# Substitutions in a minibinder against a TIGR02301 family protein

The target was a TIGR02301 family protein from Caulobacteraceae.

Target sequence: MIGLLIAAILATQASAGPSPDDAQAQGQAALEGMTKIFTTLGSCERHFTPEQVKGVKRGFTPAAGQAPTPLQAHIAGAYERGKADTSLSAPVCQEMMRLLAEQKKR

Starting minibinder: SDDEAEKKYQVVMILAEIGEELFDYVVEALAIPPSKEIEKALKKLEKFHKKIKKLFAKLDKLLDNEKDEKKFEKLLAKN

Predicted complex (target, then binder):
């Protein structure tokens, strides 16, 4: 689980300027990273405060009165699938939060 | 064609940028404290949220027809 999260973070930090074939692989890696991160966030939702949950979900929620874009719907789907997995404990989720914060430094 | 390759390249660049900014956004959302400083944290988070909204809008503009939307949905379905 933690190794998958680290790999997902690295995938979302794709480099600039790929060729067309590299672009396909890079786009798929970015989507895979986003999917894995938001699935994990769903699995940890019950361990977050209401304010944290609201903040996270706003990142992929469409504006009021708008239908979700395909990407928003995809991320929301990953998040909801993650909520079905109740196996992650609060300490594991806190460790994942720590790893996310450590990787944010650019 | 050159147009297809350029659009594919631009979609990838925006996806990578969305992934990076969503990652930063999530870290800030999870940093919201249970303390009286919550208003300050929410204001900071709103700045990140504005960046995310602009990137999603940018992607929508690139996928400006049904054909390109279907190609993108096929890409999503692989994940």
């Amino acid at each position: 689980m933690i190794g998958l999260l680290i790999a997902a973070i690295l995938a979302t930090q794709a480099s600039a300027g790929p060729s067309p074939d590299d672009a396909q692989a890079q786009g798929q890696a970015a989507l895979e990273g986003m999917t894995k991160i938001f699935t994990t966030l769903g699995s940890c939702e019950r361990h977050f405060t209401p304010e944290q949950v609201k903040g996270v979900k706003r990142g992929f929620t469409p504006a009021a009165g708008q239908a979700p874009t395909p990407l928003q719907a995809h991320i929301a789907g990953a998040y909801e699938r993650g909520k079905a997995d109740t196996s992650l404990s609060a300490p594991v989720c806190q460790e994942m939060m720590r790893l996310l914060a450590e990787q944010k430094k650019r | 064609s050159d147009d297809e390759a350029e659009k594919k390249y631009q979609v990838v660049m925006i996806l990578a940028e969305i992934g990076e900014e969503l990652f930063d956004y999530v870290v800030e959302a999870l940093a919201i404290p249970p303390s009286k400083e919550i208003e300050k944290a929410l204001k900071k988070l709103e700045k990140f949220h504005k960046k995310i909204k602009k990137l999603f809008a940018k992607l929508d503009k690139l996928l400006d027809n049904e054909k390109d939307e279907k190609k993108f949905e096929k890409l999503l379905a692989k994940n």

All structures and binding effects described here were computed, and none was measured.

## Step 1: L45E and K78Y

With L45E in helix 2 and K78Y in helix 3, the binder ranked far lower than the start. L45 had only grazed target G55, as had K78 target Q28, yet the variant could not be placed reliably. Such marginal contacts did not explain the loss.

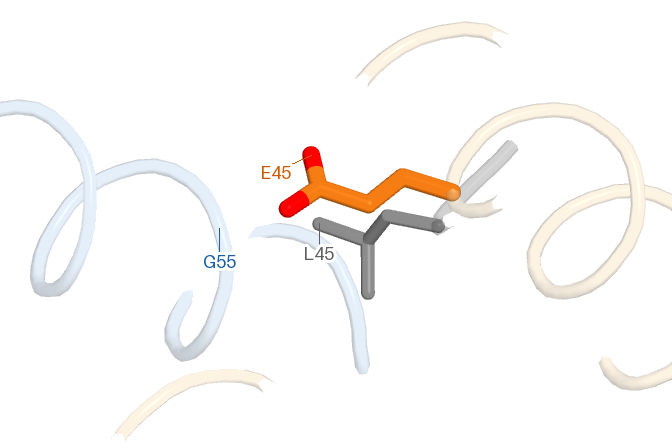
L45E near target G55, overlaid on the earlier pose, with the old side chain gray, the new one orange and the target blue. The close-ups each come from a single predicted structure, whose polar contacts are dashed; the discussion ignores those that don't recur across predictions.

## Step 2: L15D and L30F

Two helix 1 substitutions, L15D and L30F, sharply decreased predicted affinity. L15 had rested against target L31, while L30 had nestled among target F48, V56 and M97. No dependable pose emerged. A carboxylate against leucine or a ring crowding the pocket could each have been responsible.

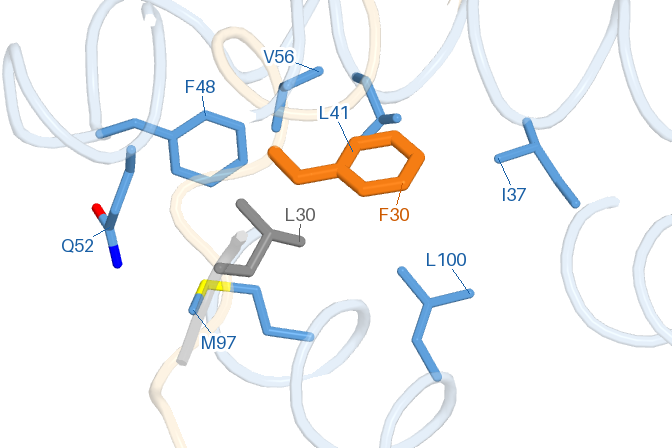
L30F on the earlier pose, among target L41, F48, V56 and M97.

## Step 3: E28D

E28D in helix 1 left the ranking essentially unchanged. The shorter aspartate kept the salt bridge to target K104, suggesting that either acid could reach this flexible lysine. The start remained the running best.

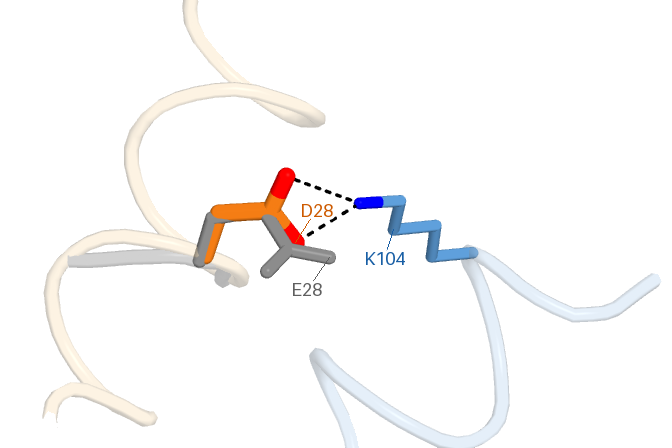
E28D beside target K104.

## Step 4: F56H and E73I

Combining F56H in helix 2 with E73I in helix 3 gave a poorer predicted binder. F56 had leaned on target L71 and Q72, and E73 on target P70. The new pose was uncertain. Polar histidine may have suited that largely nonpolar patch less well, though its effect was not isolated.

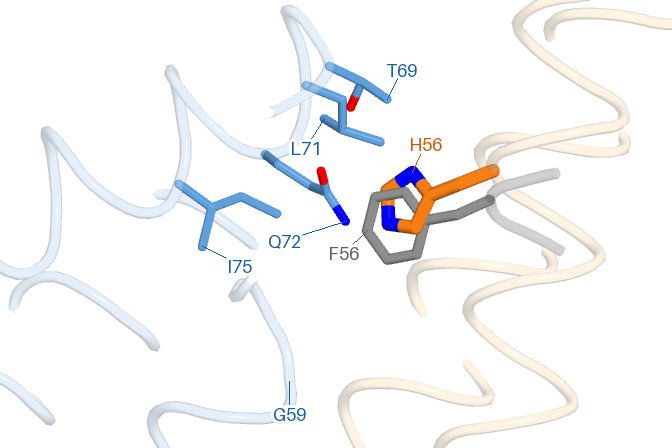
F56H with target L71, Q72 and I75.

## Step 5: L76F and N79A

L76F in helix 3, together with N79A at the C terminus, was predicted to weaken binding. L76 had linked target L31 with P70, L71 and H74, and binder N79 had also touched target L31. With no trustworthy placement for the variant, the fate of those contacts was unclear.

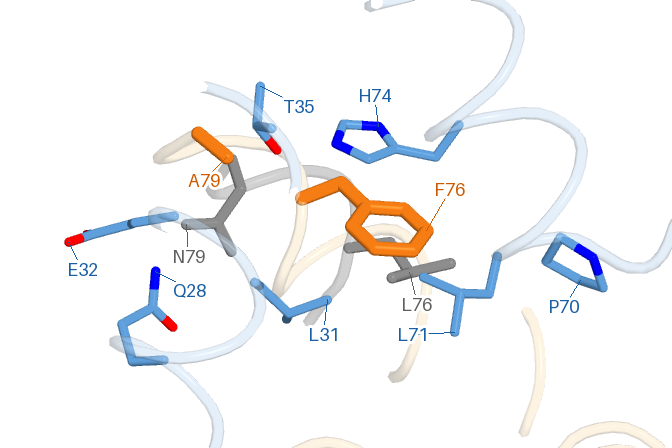
L76F and N79A near target L31, P70, L71 and H74.

## Step 6: L76F

Alone, L76F ranked level with the start and was not kept. The phenylalanine left leucine's partners for target G27 and Q28, with a backbone hydrogen bond to target Q24. Since the ring was tolerated, the previous loss probably came from N79A or from the combination.

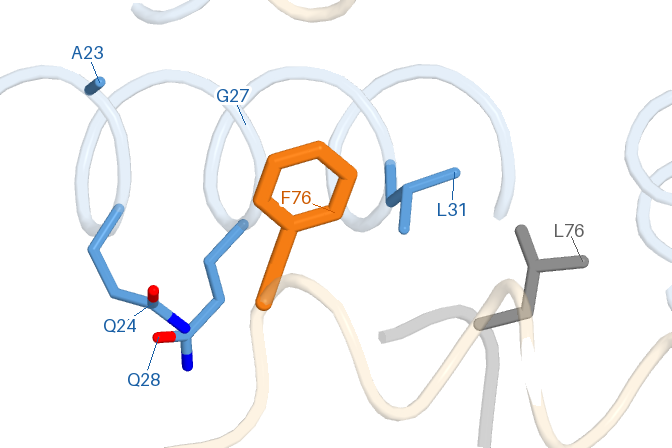
L76F near target Q24, G27 and Q28, with the old binder overlaid on the new pose.

## Step 7: Y25Q

Y25Q in helix 1 ranked far worse. The tyrosine had lain across target G55, R58 and G59 and hydrogen-bonded to the G55 backbone, whereas glutamine yielded no convincing complex. Glycines leave a helix's backbone exposed, and a broad ring probably covered that surface as a flexible amide could not.

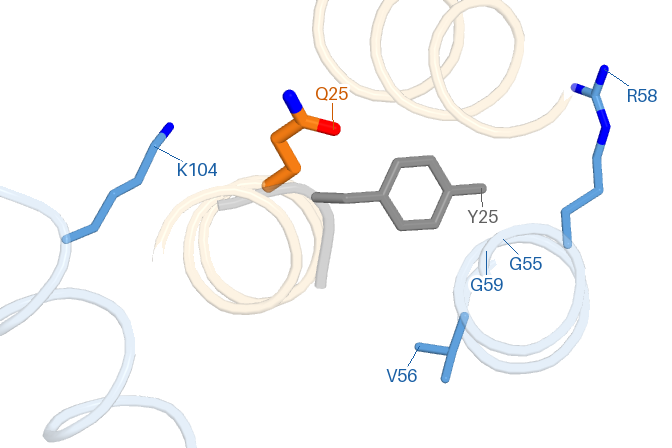
Y25Q on the earlier pose, facing target G55, R58 and G59.

## Step 8: V12F

Predicted affinity increased with V12F in helix 1, which became the running best. Phenylalanine kept valine's contacts with target A23 and G27 and reached Q24 as well. Nearby, binder Y9 gained target S19, P20 and a hydrogen bond to the P18 backbone, although binder L15 and F23 lost target L31 and I9, respectively. The target's small alanine and glycine apparently left room that valine had not filled.

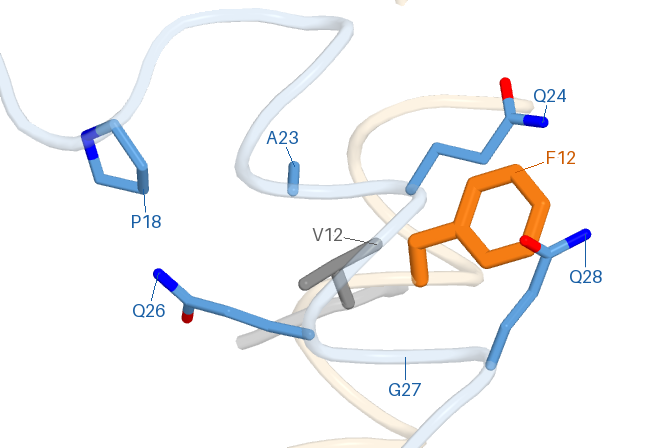
V12F against target A23, Q24 and G27.

## Step 9: H49W and K53L

Adding H49W and K53L in helix 2 produced a better predicted binder, and both were carried forward. Like histidine, tryptophan lay against target R58 and hydrogen-bonded to its backbone. K53 had lacked a consistent partner, whereas leucine met target P62. More nonpolar surface beside this loop may have helped, but neither substitution could be credited alone.

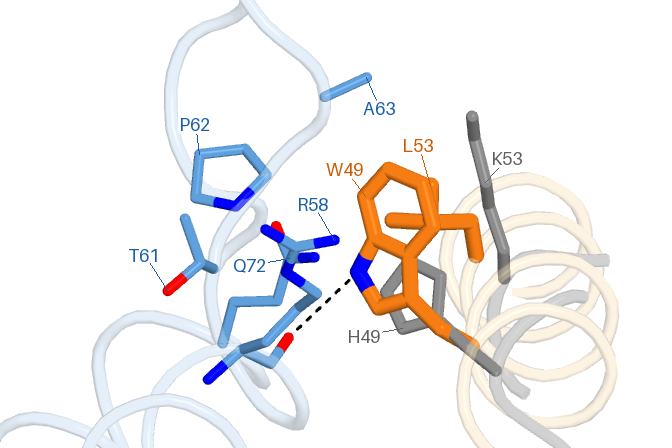
H49W and K53L beside target R58, T61, P62 and A63.

## Step 10: L42F

L42F in helix 2 made no appreciable difference to the ranking and was set aside. Leucine had made no lasting target contact, while the ring reached target E51 and K54. Binder W49 also gained target A63 and a hydrogen bond to the T61 backbone, so added contacts did not guarantee a higher rank.

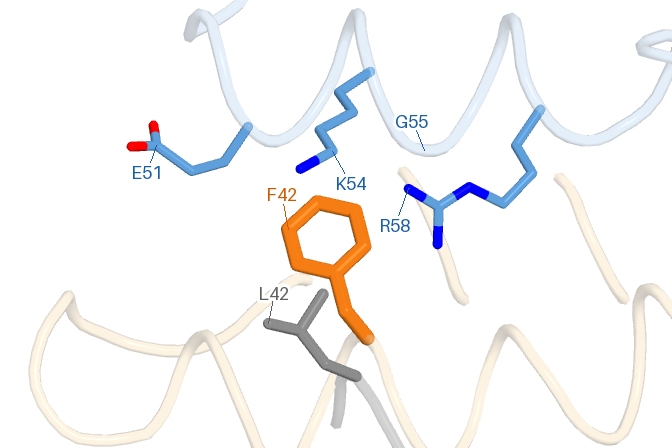
L42F with target E51, K54, G55 and R58.

## Step 11: E28D and L42F

Made together, E28D and L42F ranked higher and entered the running best. D28 preserved the salt bridge to target K104, while binder F42 and W49 gained the same contacts as in step 10. Each substitution had been neutral alone, E28D on an earlier background, and the contacts did not explain why the pair did better.

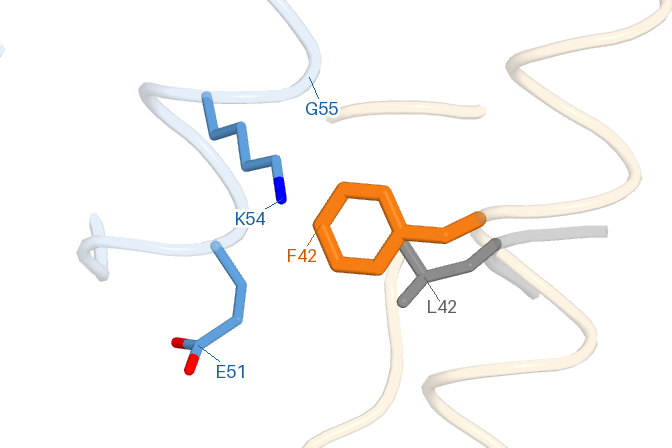
L42F beside target E51, K54 and G55.

## Step 12: A16K and L53A

Predicted affinity held steady with A16K in helix 1 and L53A in helix 2, and neither was retained. Lysine touched target Q26 as alanine had, while trimming L53 removed its contacts with target P62 and A63. Those loop contacts seemed dispensable, unless the lysine compensated for them.

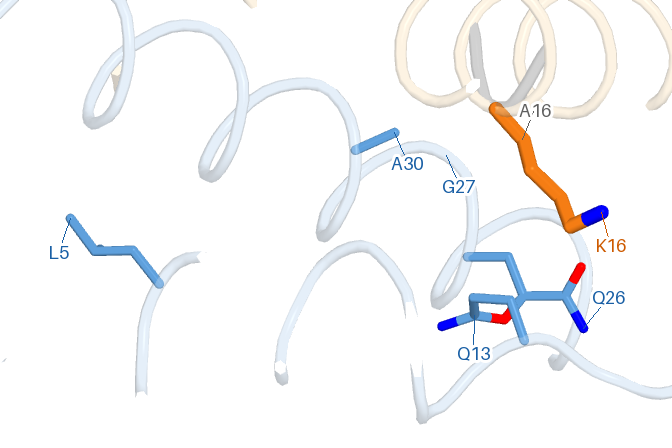
A16K near target Q13, Q26 and A30.

## Step 13: F23W and N79I

The variant carrying F23W in helix 1 and N79I at the C terminus ranked lower. F23 had fitted against target I37, L100, Q103 and K104. Tryptophan kept the latter two and hydrogen-bonded to the L100 backbone, but gave up the nonpolar contacts with I37 and L100. Binder I79 extended from target L31 to E32 and T35. The lost hydrophobic packing was a plausible cause, though isoleucine could also have contributed.

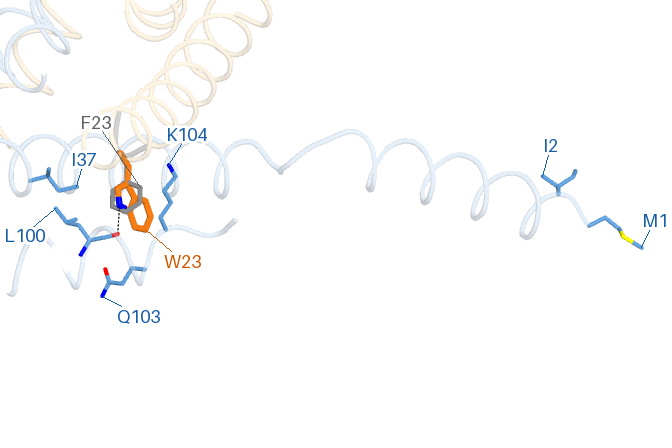
F23W among target I37, L100, Q103 and K104.

## Step 14: I38A

I38A in helix 2 was predicted to strengthen binding and joined the running best. Alanine still touched target E51, which gained a backbone hydrogen bond with binder S35, and binder F42 reached target G55. The smaller side chain may have let this end of the helix settle more comfortably. The gain came despite losses that included the salt bridge between binder E46 and target R58.

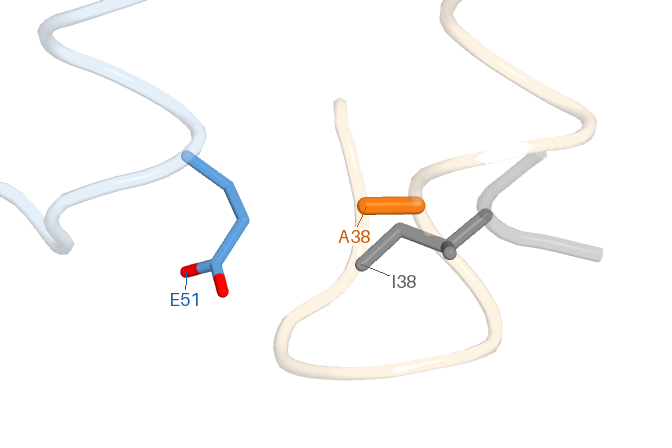
I38A beside target E51.

## Step 15: G19N and F42D

G19N in helix 1 with F42D in helix 2 ranked about the same, leaving the running best in place. Asparagine settled against target A30 and M34, which glycine had scarcely reached. Aspartate exchanged the ring's packing for salt bridges to target K54 and R58. This basic patch appeared to accept either chemistry, although opposing effects of the substitutions could have cancelled.

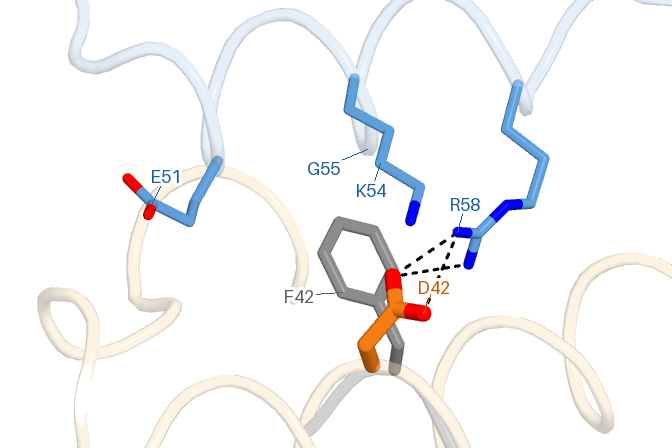
F42D with target E51, K54, G55 and R58.

## Step 16: W49I

Predicted binding was much the same after W49I in helix 2, so tryptophan stayed. Isoleucine remained against target R58 but could not hydrogen-bond to its backbone. Nonpolar contact with the arginine was apparently sufficient.

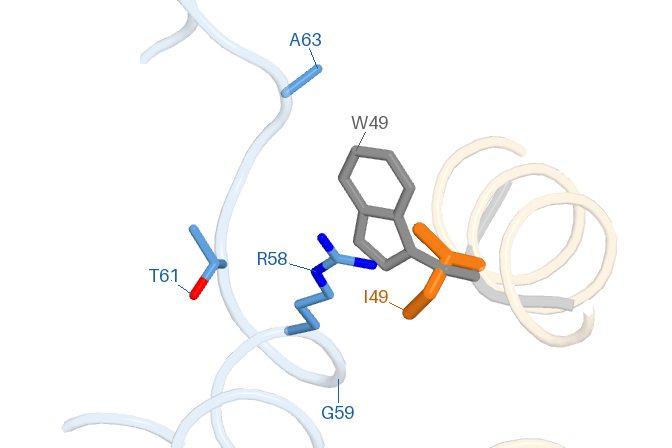
W49I near target R58, G59, T61 and A63.

## Step 17: G19M and Y25H

G19M and Y25H, both in helix 1, made a far poorer predicted binder and were dropped. Methionine reached beyond glycine's faint contacts to lie against target A30, G33, M34 and I37. Histidine lost tyrosine's hold on target G55 and G59, and the binder shifted. Given Y25Q, losing the tyrosine was the likelier cause, though methionine's bulk may also have displaced the helix.

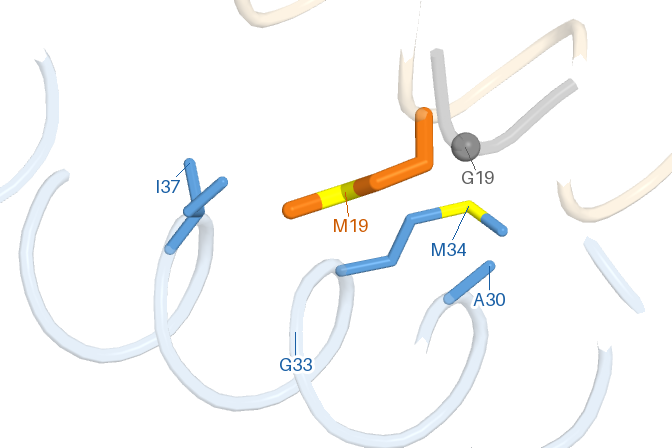
G19M against target A30, G33, M34 and I37.

## The best design and what the predictions favored

The overall best carried V12F, E28D, I38A, L42F, H49W and K53L. It ranked far better than the start, and its interface was predicted with confidence.

Final sequence: SDDEAEKKYQVFMILAEIGEELFDYVVDALAIPPSKEAEKAFKKLEKFWKKILKLFAKLDKLLDNEKDEKKFEKLLAKN

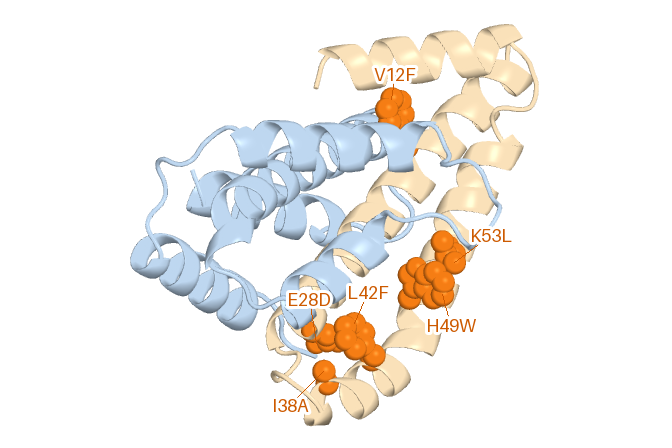
The final complex, with the target pale blue, the binder pale orange and the substituted side chains as orange spheres.

Binder helix 1 carried much of the modelled interface, setting hydrophobic L22, F23, V26, V27 and L30 against a target surface that included F38, L41, F48, M97 and L100. The predictions favored aromatic rings over the target's helical glycines, with binder Y25 on target G55 and G59, and binder F12 on target G27. Either acid at binder position 28 paired with target K104.

In helix 2, they favored a small residue at position 38 beside target E51. Binder positions 42, 49 and 53 were more permissive: large hydrophobic residues arrived there in paired gains, but variants replacing them ranked similarly. Farther along, binder F56, L59, F72 and L76 gave nonpolar cover to the patch around target P70 and L71.

The clearest thing to avoid was replacing binder Y25 with a smaller polar residue. On the weaker evidence of paired substitutions, the predictions also argued for caution with acids at binder positions 15 and 45, bulkier side chains at 23 and 30, histidine at 56, and replacement of N79.